# Mutating a nanobody against a VOC domain-containing protein

The target was a VOC domain-containing protein from Actinomycetota.

Target sequence: MAGEPSFFEIGVADPERGRAFYGALFGWTFEPGTTEGGGFALNTGGVPGGIHGGDPGATPYLFFRVDDLDAAAAQVRDLGGTVDEPADESGDSDESAARFGRFRLCRDDQGSPFGLHEPPRSG

Starting nanobody, numbered sequentially along the chain: EVQLVESGGGLVQPGRSLTLSCAASGFAFSESLMGWYRQAPGKQRELVAAIDGGGTGYADSVKGRFTISRDNAKNSIYLQMNSLRPEDTALYYCAKNQPKPAGLLVDRWGQGTQVTVSS

In silico complex, binder last:
């Protein structure tokens, strides 16, 4: 299916403090992130997520599943939205794509943020 | 091309204040996720403060003393540093950030501006 929530990301200033807070509140478990930026993958028992530092987290990031990220990004633009492109391809490294899939941050035609998520291939 | 230029560092006495500035160009600045980081000699670079379109966040070591702010008209972010301590001595960097799954990538670093707190 496409369009269902498939990943979420919580930005915080300090990911160790974030791990402590959400671990105590929800009983989530945490694995190290795969990026050089430091963070944690979240095991919620449902929709997978992540937490990262360096972000005040005014709103959580919510990502909706698409089958083809590039096609969806083009459609966001056609519908009047915007798509944040990374400065290079480092955001879609092979390790990150294999573990989490591919992601793009977007804004709709009114400026509200959302994300696109192409999940990793299942074998 | 993304460019970030820090300024405002210097030598100050403990208890005094400084304001750092970071002028940005080459990207859609408004609401972008940006931060101030610092690196003391022999230590890893650490987050000091972050700002996005609706909020700010701070490391525990600077909460209540430092304030990050943004001026979209000047394409700049600022770090107001009050009640400075010798342990705040570091090279301070402005950064443009990109959230990634379970992590954060710094898209671009500035060159850094030195803050030295000593009597």
């Amino acid at each position: 299916m496409a369009g269902e929530p498939s990943f979420f990301e919580i930005g915080v200033a300090d990911p160790e403090r974030g791990r402590a807070f959400y671990g105590a509140l929800f009983g989530w478990t945490f694995e190290p992130g795969t990026t050089e930026g430091g963070g944690f993958a979240l095991n919620t028992g449902g929709v997978p997520g992540g937490i990262h530092g360096g972000d005040p987290g005014a709103t959580p990031y919510l990502f909706f599943r698409v089958d083809d990220l590039d096609a969806a990004a083009a459609q966001v633009r056609d519908l009047g939205g915007t798509v944040d492109e990374p400065a290079d391809e480092s955001g879609d490294s092979d390790e990150s794509a294999a573990r989490f899939g591919r992601f793009r941050l977007c804004r709709d035609d009114q400026g509200s943020p959302f994300g696109l998520h192409e999940p990793p291939r299942s074998g | 091309e993304v460019q970030l230029v820090e300024s405002g560092g210097g030598l100050v006495q403990p208890g005094r204040s400084l304001t750092l500035s970071c002028a940005a160009s080459g990207f859609a600045f408004s609401e972008s996720l940006m931060g101030w980081y610092r690196q003391a000699p022999g230590k890893q670079r650490e987050l000091v403060a972050a700002i996005d379109g609706g909020g700010t966040g701070y490391a525990d070591s600077v909460k209540g003393r430092f304030t990050i702010s943004r001026d979209n008209a000047k394409n700049s972010i600022y770090l107001q540093m009050n009640s400075l301590r010798p342990e705040d001595t570091a090279l301070y960097y402005c950064a443009k950030n990109q959230p990634k799954p379970a992590g954060l990538l710094v898209d671009r670093w500035g060159q850094g501006t030195q803050v030295t707190v000593s009597s």

All structures and binding effects described here were computed, and would need experiments to confirm them.

## Trial 1. Leucine in place of Ala50

The starting design served as the first lead. Leucine replaced its CDR2 residue Ala50, which rested against the target's Gly54 and Pro56. This variant was predicted to bind the target worse and was set aside. It could not be placed reliably on the target, perhaps because leucine was too large to fit so close to that loop.

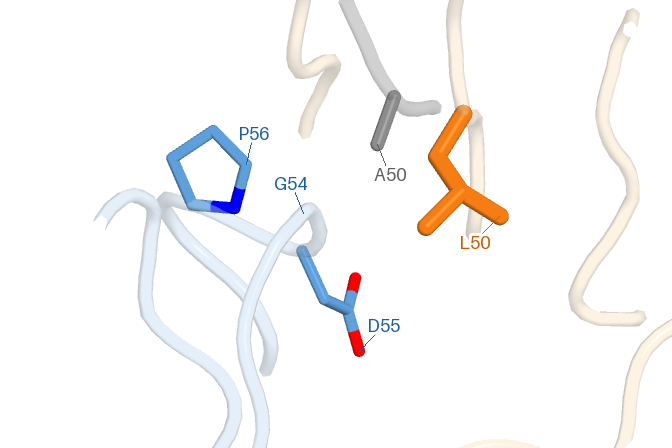
Leucine (orange) in place of the binder's Ala50 (gray), with target residues Gly54, Asp55 and Pro56 in blue. These views use one predicted model apiece and draw its polar contacts as dashes; some don't hold up in repeat predictions, and the text doesn't count them.

## Trial 2. Leucine in place of Asp52

The binder's Asp52, in CDR2, touched the target's Pro56 and hydrogen-bonded to its Ala58 backbone, while lying near the like charge of its Asp55. With leucine here, predicted affinity decreased, and the current lead stood. No dependable bound structure emerged. Losing the hydrogen bond may have cost more than relieving the repulsion gained.

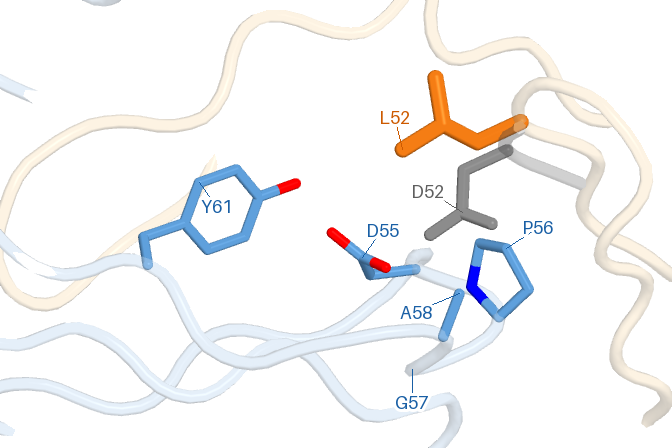
Leucine in place of Asp52, with target residues Asp55, Pro56 and Ala58.

## Trial 3. Aspartate in place of Ala50

Aspartate replaced the binder's Ala50, which lay against the target's Gly54 and Pro56. The computed verdict was reduced binding, and alanine stayed. The new contacts were uncertain, but a carboxylate would probably have been crowded here, as well as close to the target's acidic Asp55. Both mutations at this position suggested a preference for a small side chain.

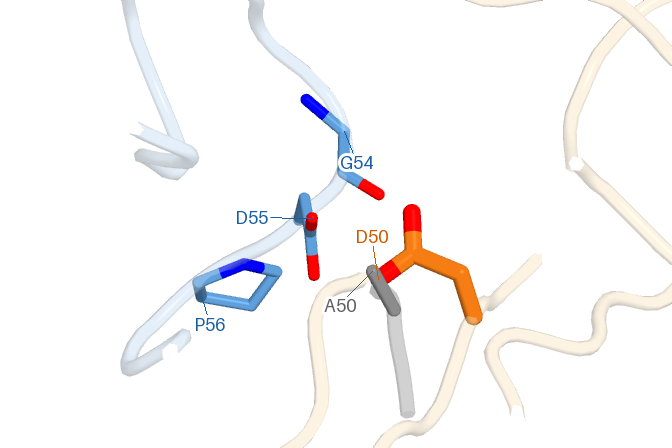
Aspartate in place of Ala50, beside target residues Gly54, Asp55 and Pro56.

## Trial 4. Asparagine in place of Glu31

In CDR1, the binder's Glu31 formed a salt bridge with the target's Arg107. In the asparagine mutant, predicted binding was roughly preserved, and the current lead was unchanged. Asn31 still lay against that arginine without pairing charges, which suggested that the salt bridge contributed little.

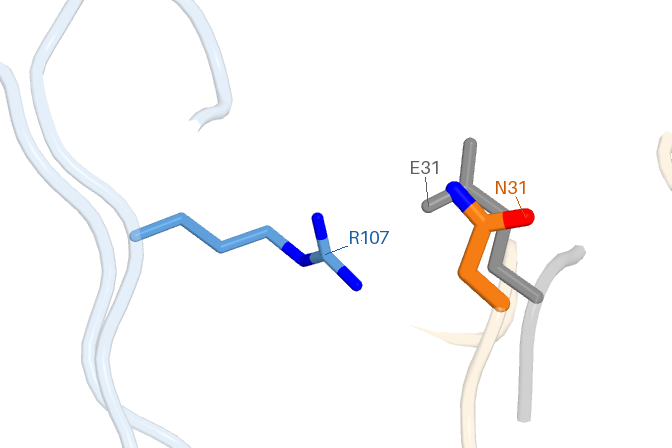
Asparagine in place of Glu31, with the target's Arg107.

## Trial 5. Tyrosine in place of Pro101

The binder's Pro101, in CDR3, nestled among the target's Phe7, Phe100 and Phe103. The tyrosine variant was expected to bind worse and was dropped. Its position on the target was unresolved. Although aromatic rings often pack well together, this cluster may have had room only for something as compact as proline.

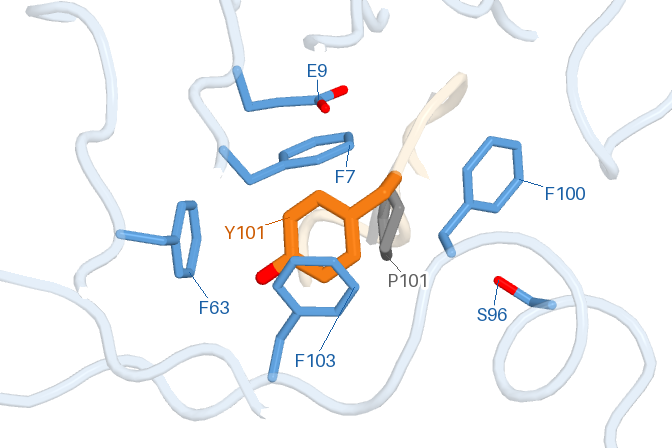
Tyrosine in place of Pro101, among target residues Phe7, Phe100 and Phe103.

## Trial 6. Asparagine in place of Pro101

Asparagine next replaced the binder's Pro101 against the same target phenylalanines. Modelled affinity decreased, so proline remained. Again there was no trustworthy bound structure. A polar amide probably suited the hydrophobic patch poorly, and both replacements gave up the backbone rigidity with which proline may have shaped CDR3.

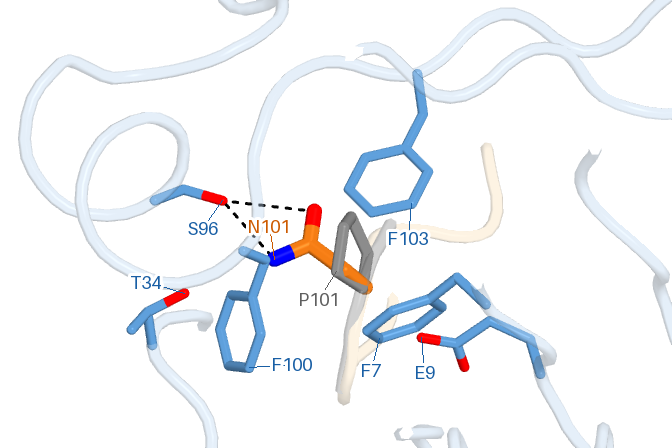
Asparagine in place of Pro101, with target residues Phe7, Thr34, Phe100 and Phe103.

## Trial 7. Glycine in place of Ala102

The binder's Ala102, in CDR3, hydrogen-bonded through its backbone to the target's Glu9 and touched the target's Phe40, Ala41 and Phe100. The predicted verdict on glycine was improved binding, and this variant became the current lead.

Gly102 gave up that packing but kept the bond to Glu9 and added a backbone hydrogen bond with the target's Gly39. Nearby, the binder's Pro101 gained packing and a backbone bond with the target's Thr34, while the binder's Lys100 traded contact with the target's Gly91 for a salt bridge to Asp92. Removing the methyl group apparently let the loop settle more snugly.

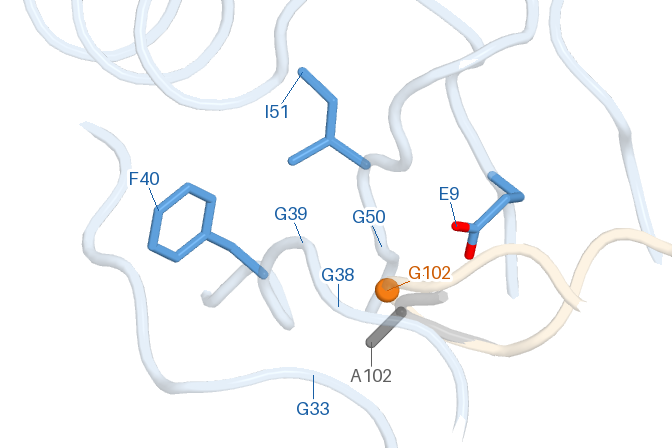
Glycine in place of Ala102, with target residues Glu9, Gly39 and Phe40.

## Trial 8. Isoleucine in place of Leu33 and arginine in place of Asp52

The binder's Leu33, in CDR1, leaned on the target's Asp55. The binder's Asp52 lay near that same acid, touching the target's Ala58 and bonding to its backbone. In the mutant carrying Ile33 and Arg52, predicted binding was diminished, and neither mutation was kept. The complex could not be modelled reliably. Arginine offered a complementary charge but may have been too long, although its effect could not be separated from that of isoleucine.

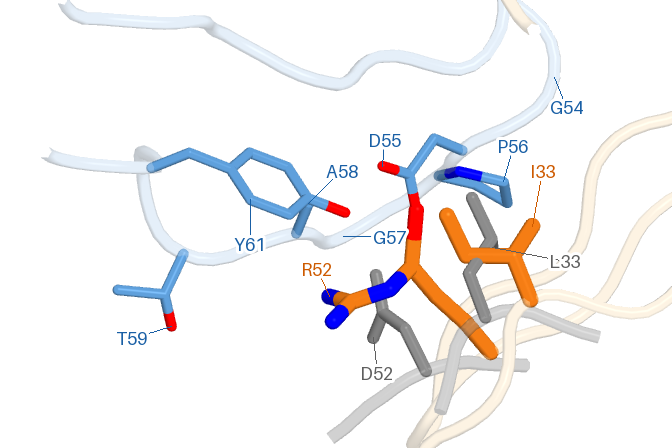
Isoleucine in place of Leu33 and arginine in place of Asp52, with target residues Asp55, Pro56 and Ala58.

## Trial 9. Serine in place of Leu104

The binder's Leu104, in CDR3, covered the target's His52 and Gly54. The serine variant was predicted to bind worse, and the current lead stood. No clear binding arrangement emerged, but small, polar serine probably could not replace leucine's nonpolar contact with the histidine ring and nearby backbone.

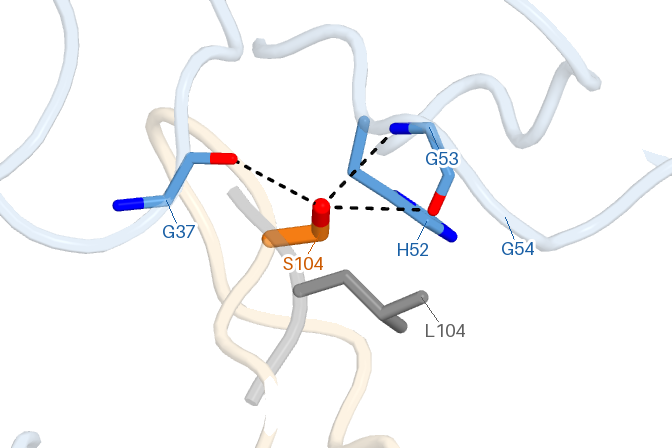
Serine in place of Leu104, with target residues His52, Gly53 and Gly54.

## Trial 10. Glutamine in place of Gly102

The binder's Gly102 made backbone hydrogen bonds with the target's Glu9 and Gly39. With glutamine here, computed affinity decreased, so glycine was retained.

Gln102 kept those bonds, touched the target's Gly33, Phe40, Ala41 and Phe100, and bonded to its Thr34 backbone. However, the binder's Pro101 exchanged its hold on the target's Thr34 for a bond to Thr35, and the binder's Lys96 lost a salt bridge with the target's Asp84. Making room for a side chain seemed to shift the loop at a cost that outweighed the added contacts.

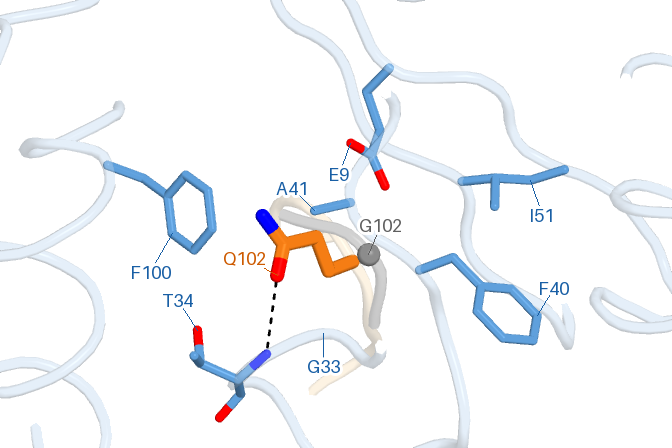
Glutamine in place of Gly102, with target residues Glu9, Thr34, Phe40 and Phe100.

## Trial 11. Serine in place of Gly103

The binder's Gly103, in CDR3, only grazed the target around Glu9, Thr34, Gly38 and His52. The computed verdict on serine was essentially unchanged binding, and it was not adopted. Ser103 hydrogen-bonded to the target's Thr35 and the binder's Lys100 reached the target's Thr34, but the binder's Pro99 left the target's His52. Gains and losses may have cancelled.

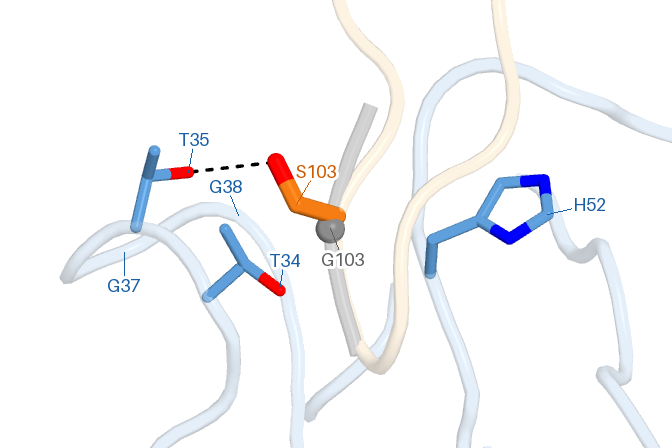
Serine in place of Gly103, near target residues Thr34, Thr35 and His52.

## Trial 12. Arginine in place of Lys100

The binder's Lys100, in CDR3, formed a salt bridge with the target's Asp92. The arginine mutant roughly preserved predicted binding, leaving the current lead in place. Arg100 kept the bridge, touched the target's Phe103 and bonded to that residue's backbone, and other CDR3 residues gained contacts too. These gains were possibly offset by the like charge of the target's nearby Arg104 and by lost packing between the binder's Pro99 and the target's Leu105.

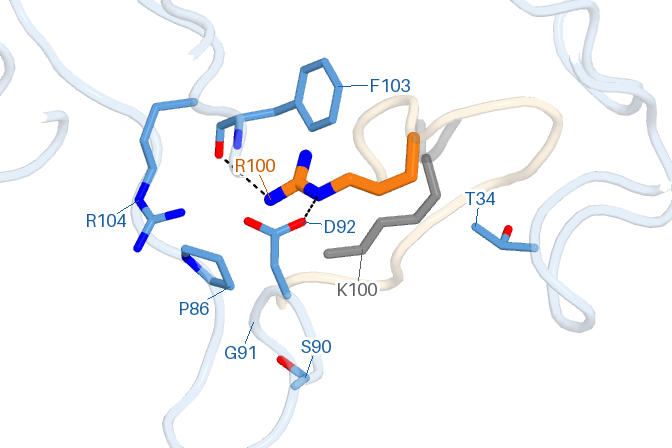
Arginine in place of Lys100, with target residues Asp92, Phe103 and Arg104.

## Trial 13. Glutamine in place of Ser32 and serine in place of Lys100

The binder's Ser32, in CDR1, scarcely reached the target's Arg107, while the binder's Lys100 paired with the target's Asp92. The variant with Gln32 and Ser100 was predicted to bind better, and both mutations passed into the current lead.

Gln32 only brushed the target's Asp84, and Ser100 hydrogen-bonded to the target's Thr34. The binder's Gly102 gained a backbone bond with the target's Phe40, and the binder's Leu104 and Leu105 engaged the target's Thr35, although Pro99 lost contact with the target's own Leu105. A closer fit of CDR3 plausibly outweighed the lost salt bridge, but neither mutation was tested alone.

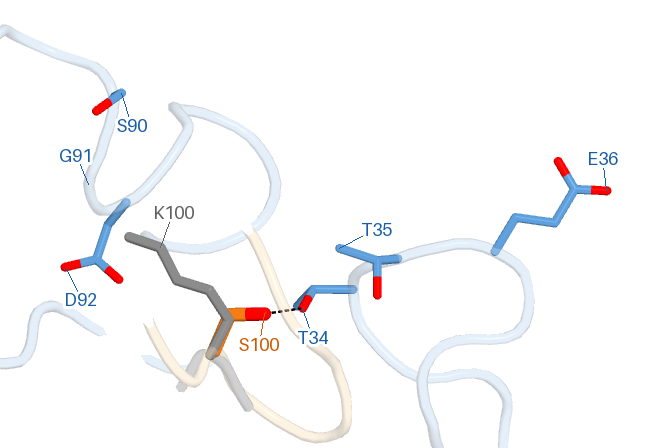
Serine in place of Lys100, with target residues Thr34, Thr35 and Asp92.

## Trial 14. Isoleucine in place of Leu33 and phenylalanine in place of Gly57

The binder's Leu33 rested on the target's Asp55, and Gly57, in CDR2, lay at the edge of the target's Pro56. With isoleucine and phenylalanine at these positions, predicted affinity decreased sharply, and the pair was discarded.

Ile33 still touched Asp55, and Phe57 lay against Pro56. Elsewhere, the binder's Leu104 gained contact with the target's His52, while the binder's Asp107 lost the target's Pro86. These modest changes did not explain so large a drop, and either mutation could have caused it.

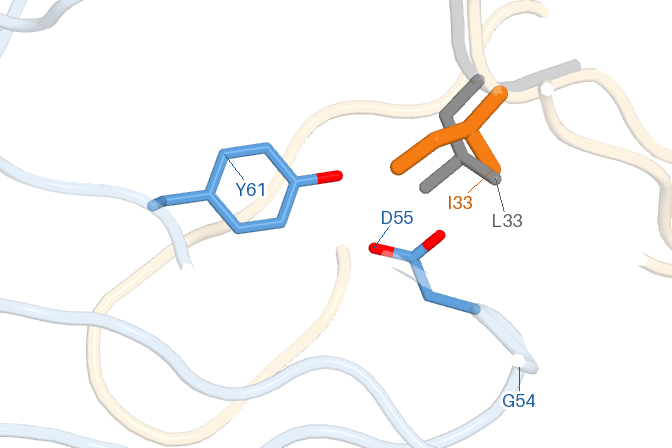
Isoleucine in place of Leu33, with target residues Gly54, Asp55 and Tyr61.

## Trial 15. Leucine in place of Gly57

Leucine replaced the binder's Gly57, which had only glancing contact with the target's Pro56. The predicted verdict was greatly improved binding, and this variant became the current lead.

Leu57 spread across the target's Ala13, Gly54, Asp55 and Pro56. The binder's Ala28, Leu47 and Asp52 also gained packing against the target's Arg107, Gly54 and Pro56, respectively. Leucine probably filled a gap left by glycine, burying a loop surface whose mostly short side chains made it easy to approach.

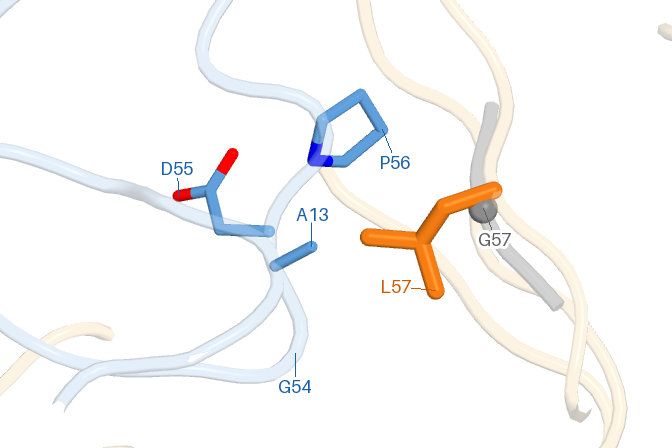
Leucine in place of Gly57, with target residues Ala13, Gly54, Asp55 and Pro56.

## Trial 16. Tyrosine in place of Gly102

The backbone of the binder's Gly102 now bonded with the target's Glu9, Gly39 and Phe40. In the tyrosine mutant, predicted binding was greatly diminished, and glycine stayed. No credible placement on the target emerged. Together with alanine and glutamine, tyrosine suggested that this part of the loop fitted best with no side chain.

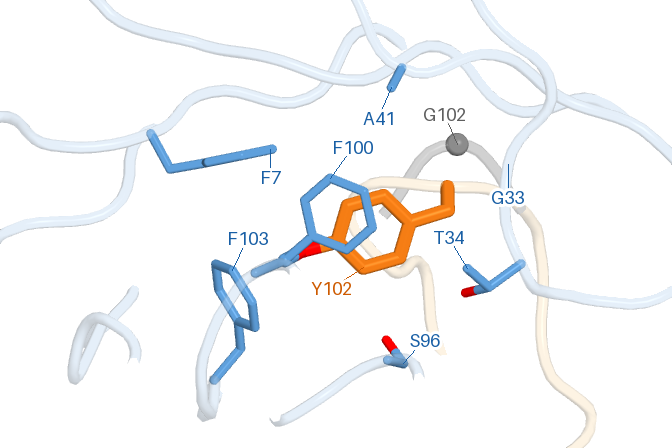
Tyrosine in place of Gly102, with target residues Phe7, Thr34, Ala41 and Phe100.

## Trial 17. Arginine in place of Lys96 and glutamine in place of Gly103

In CDR3, Lys96 formed a salt bridge with the target's Asp84, and Gly103 skimmed the target around Thr34, Thr35 and His52. The variant with Arg96 and Gln103 was expected to bind far worse and was not kept.

Arg96 lost the bridge and bonded instead to the target's Glu85 backbone, while Gln103 touched and bonded to the target's Thr35. Despite some new packing elsewhere, the binder's Ala28, Pro99 and Ser100 lost their respective contacts with the target's Arg107, His52 and Thr34. The added bulk may have displaced CDR3, though the share of each mutation was unknown.

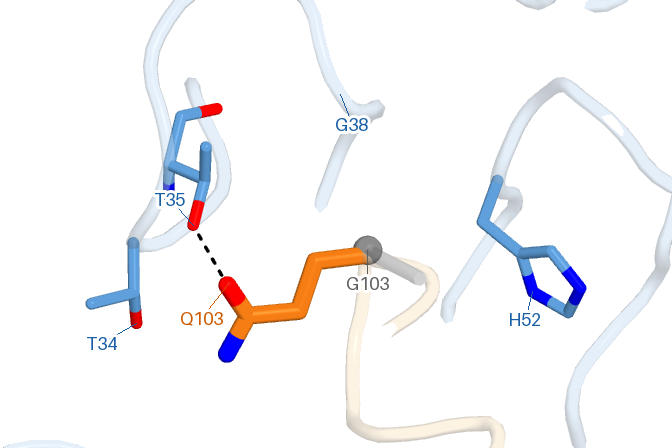
Glutamine in place of Gly103, with target residues Thr34, Thr35, Gly38 and His52.

## Trial 18. Valine in place of Ile51

The binder's Ile51, in CDR2, made only marginal contact with the target's Pro56. With valine, modelled affinity was approximately maintained, and the current lead was unchanged. Val51 was equally peripheral, so shortening the side chain probably mattered little to the interface.

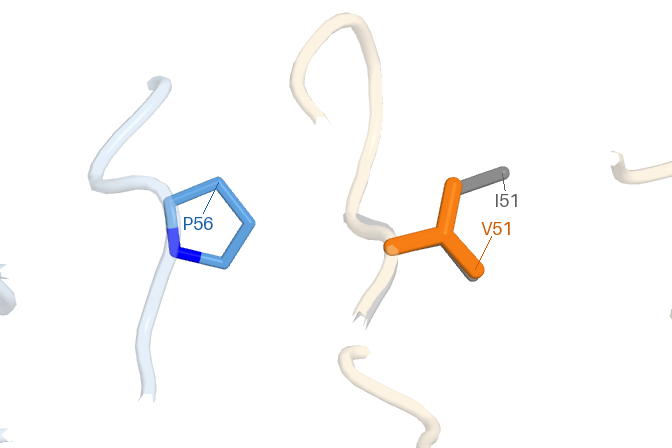
Valine in place of Ile51, near the target's Pro56.

## The final design and what the predictions favored

The best design came from trial 15 and was predicted to bind far better than the start, with a confidently modelled interface. It carried glutamine in place of Ser32, leucine in place of Gly57, serine in place of Lys100 and glycine in place of Ala102.

Final sequence: EVQLVESGGGLVQPGRSLTLSCAASGFAFSEQLMGWYRQAPGKQRELVAAIDGGGTLYADSVKGRFTISRDNAKNSIYLQMNSLRPEDTALYYCAKNQPSPGGLLVDRWGQGTQVTVSS

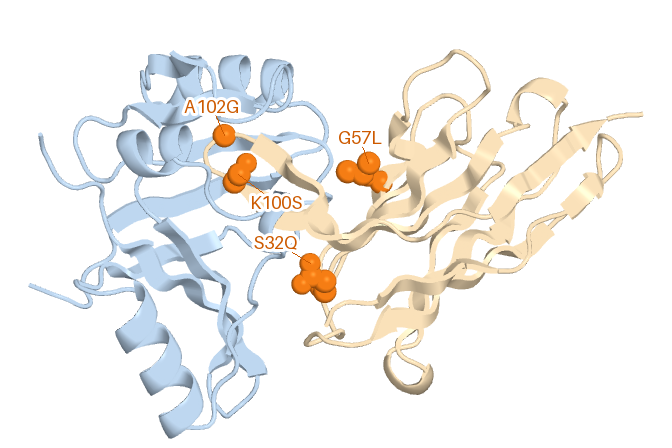
The final complex, with the target in pale blue, the binder in pale orange and the side chains that differ from the start as orange spheres.

In CDR3, the predictions favored a compact loop that brought its backbone close to the target. This meant proline at binder position 101 against the target's phenylalanine cluster, glycine at 102 bonding with the target's Glu9, Gly39 and Phe40, and leucine at 104 over the target's His52 and Gly54. The best design also had a small hydrogen-bonding residue at 100 and a lysine at 96 paired with the target's Asp84, although neither contribution was isolated.

Around the target loop from Gly54 to Ala58, the predictions favored a small alanine at binder position 50, a hydrogen-bonding aspartate at 52 and, especially, an aliphatic leucine at 57. Leucine remained the safer choice at 33, since both variants containing isoleucine there fared worse, albeit alongside other mutations.

The predictions disfavored larger side chains at binder positions 50 and 102, replacement of Asp52 or Pro101, and a small polar residue at 104. Extra contacts alone were a poor guide: added bulk appeared to help where it filled a gap and left CDR3 closely seated on the target.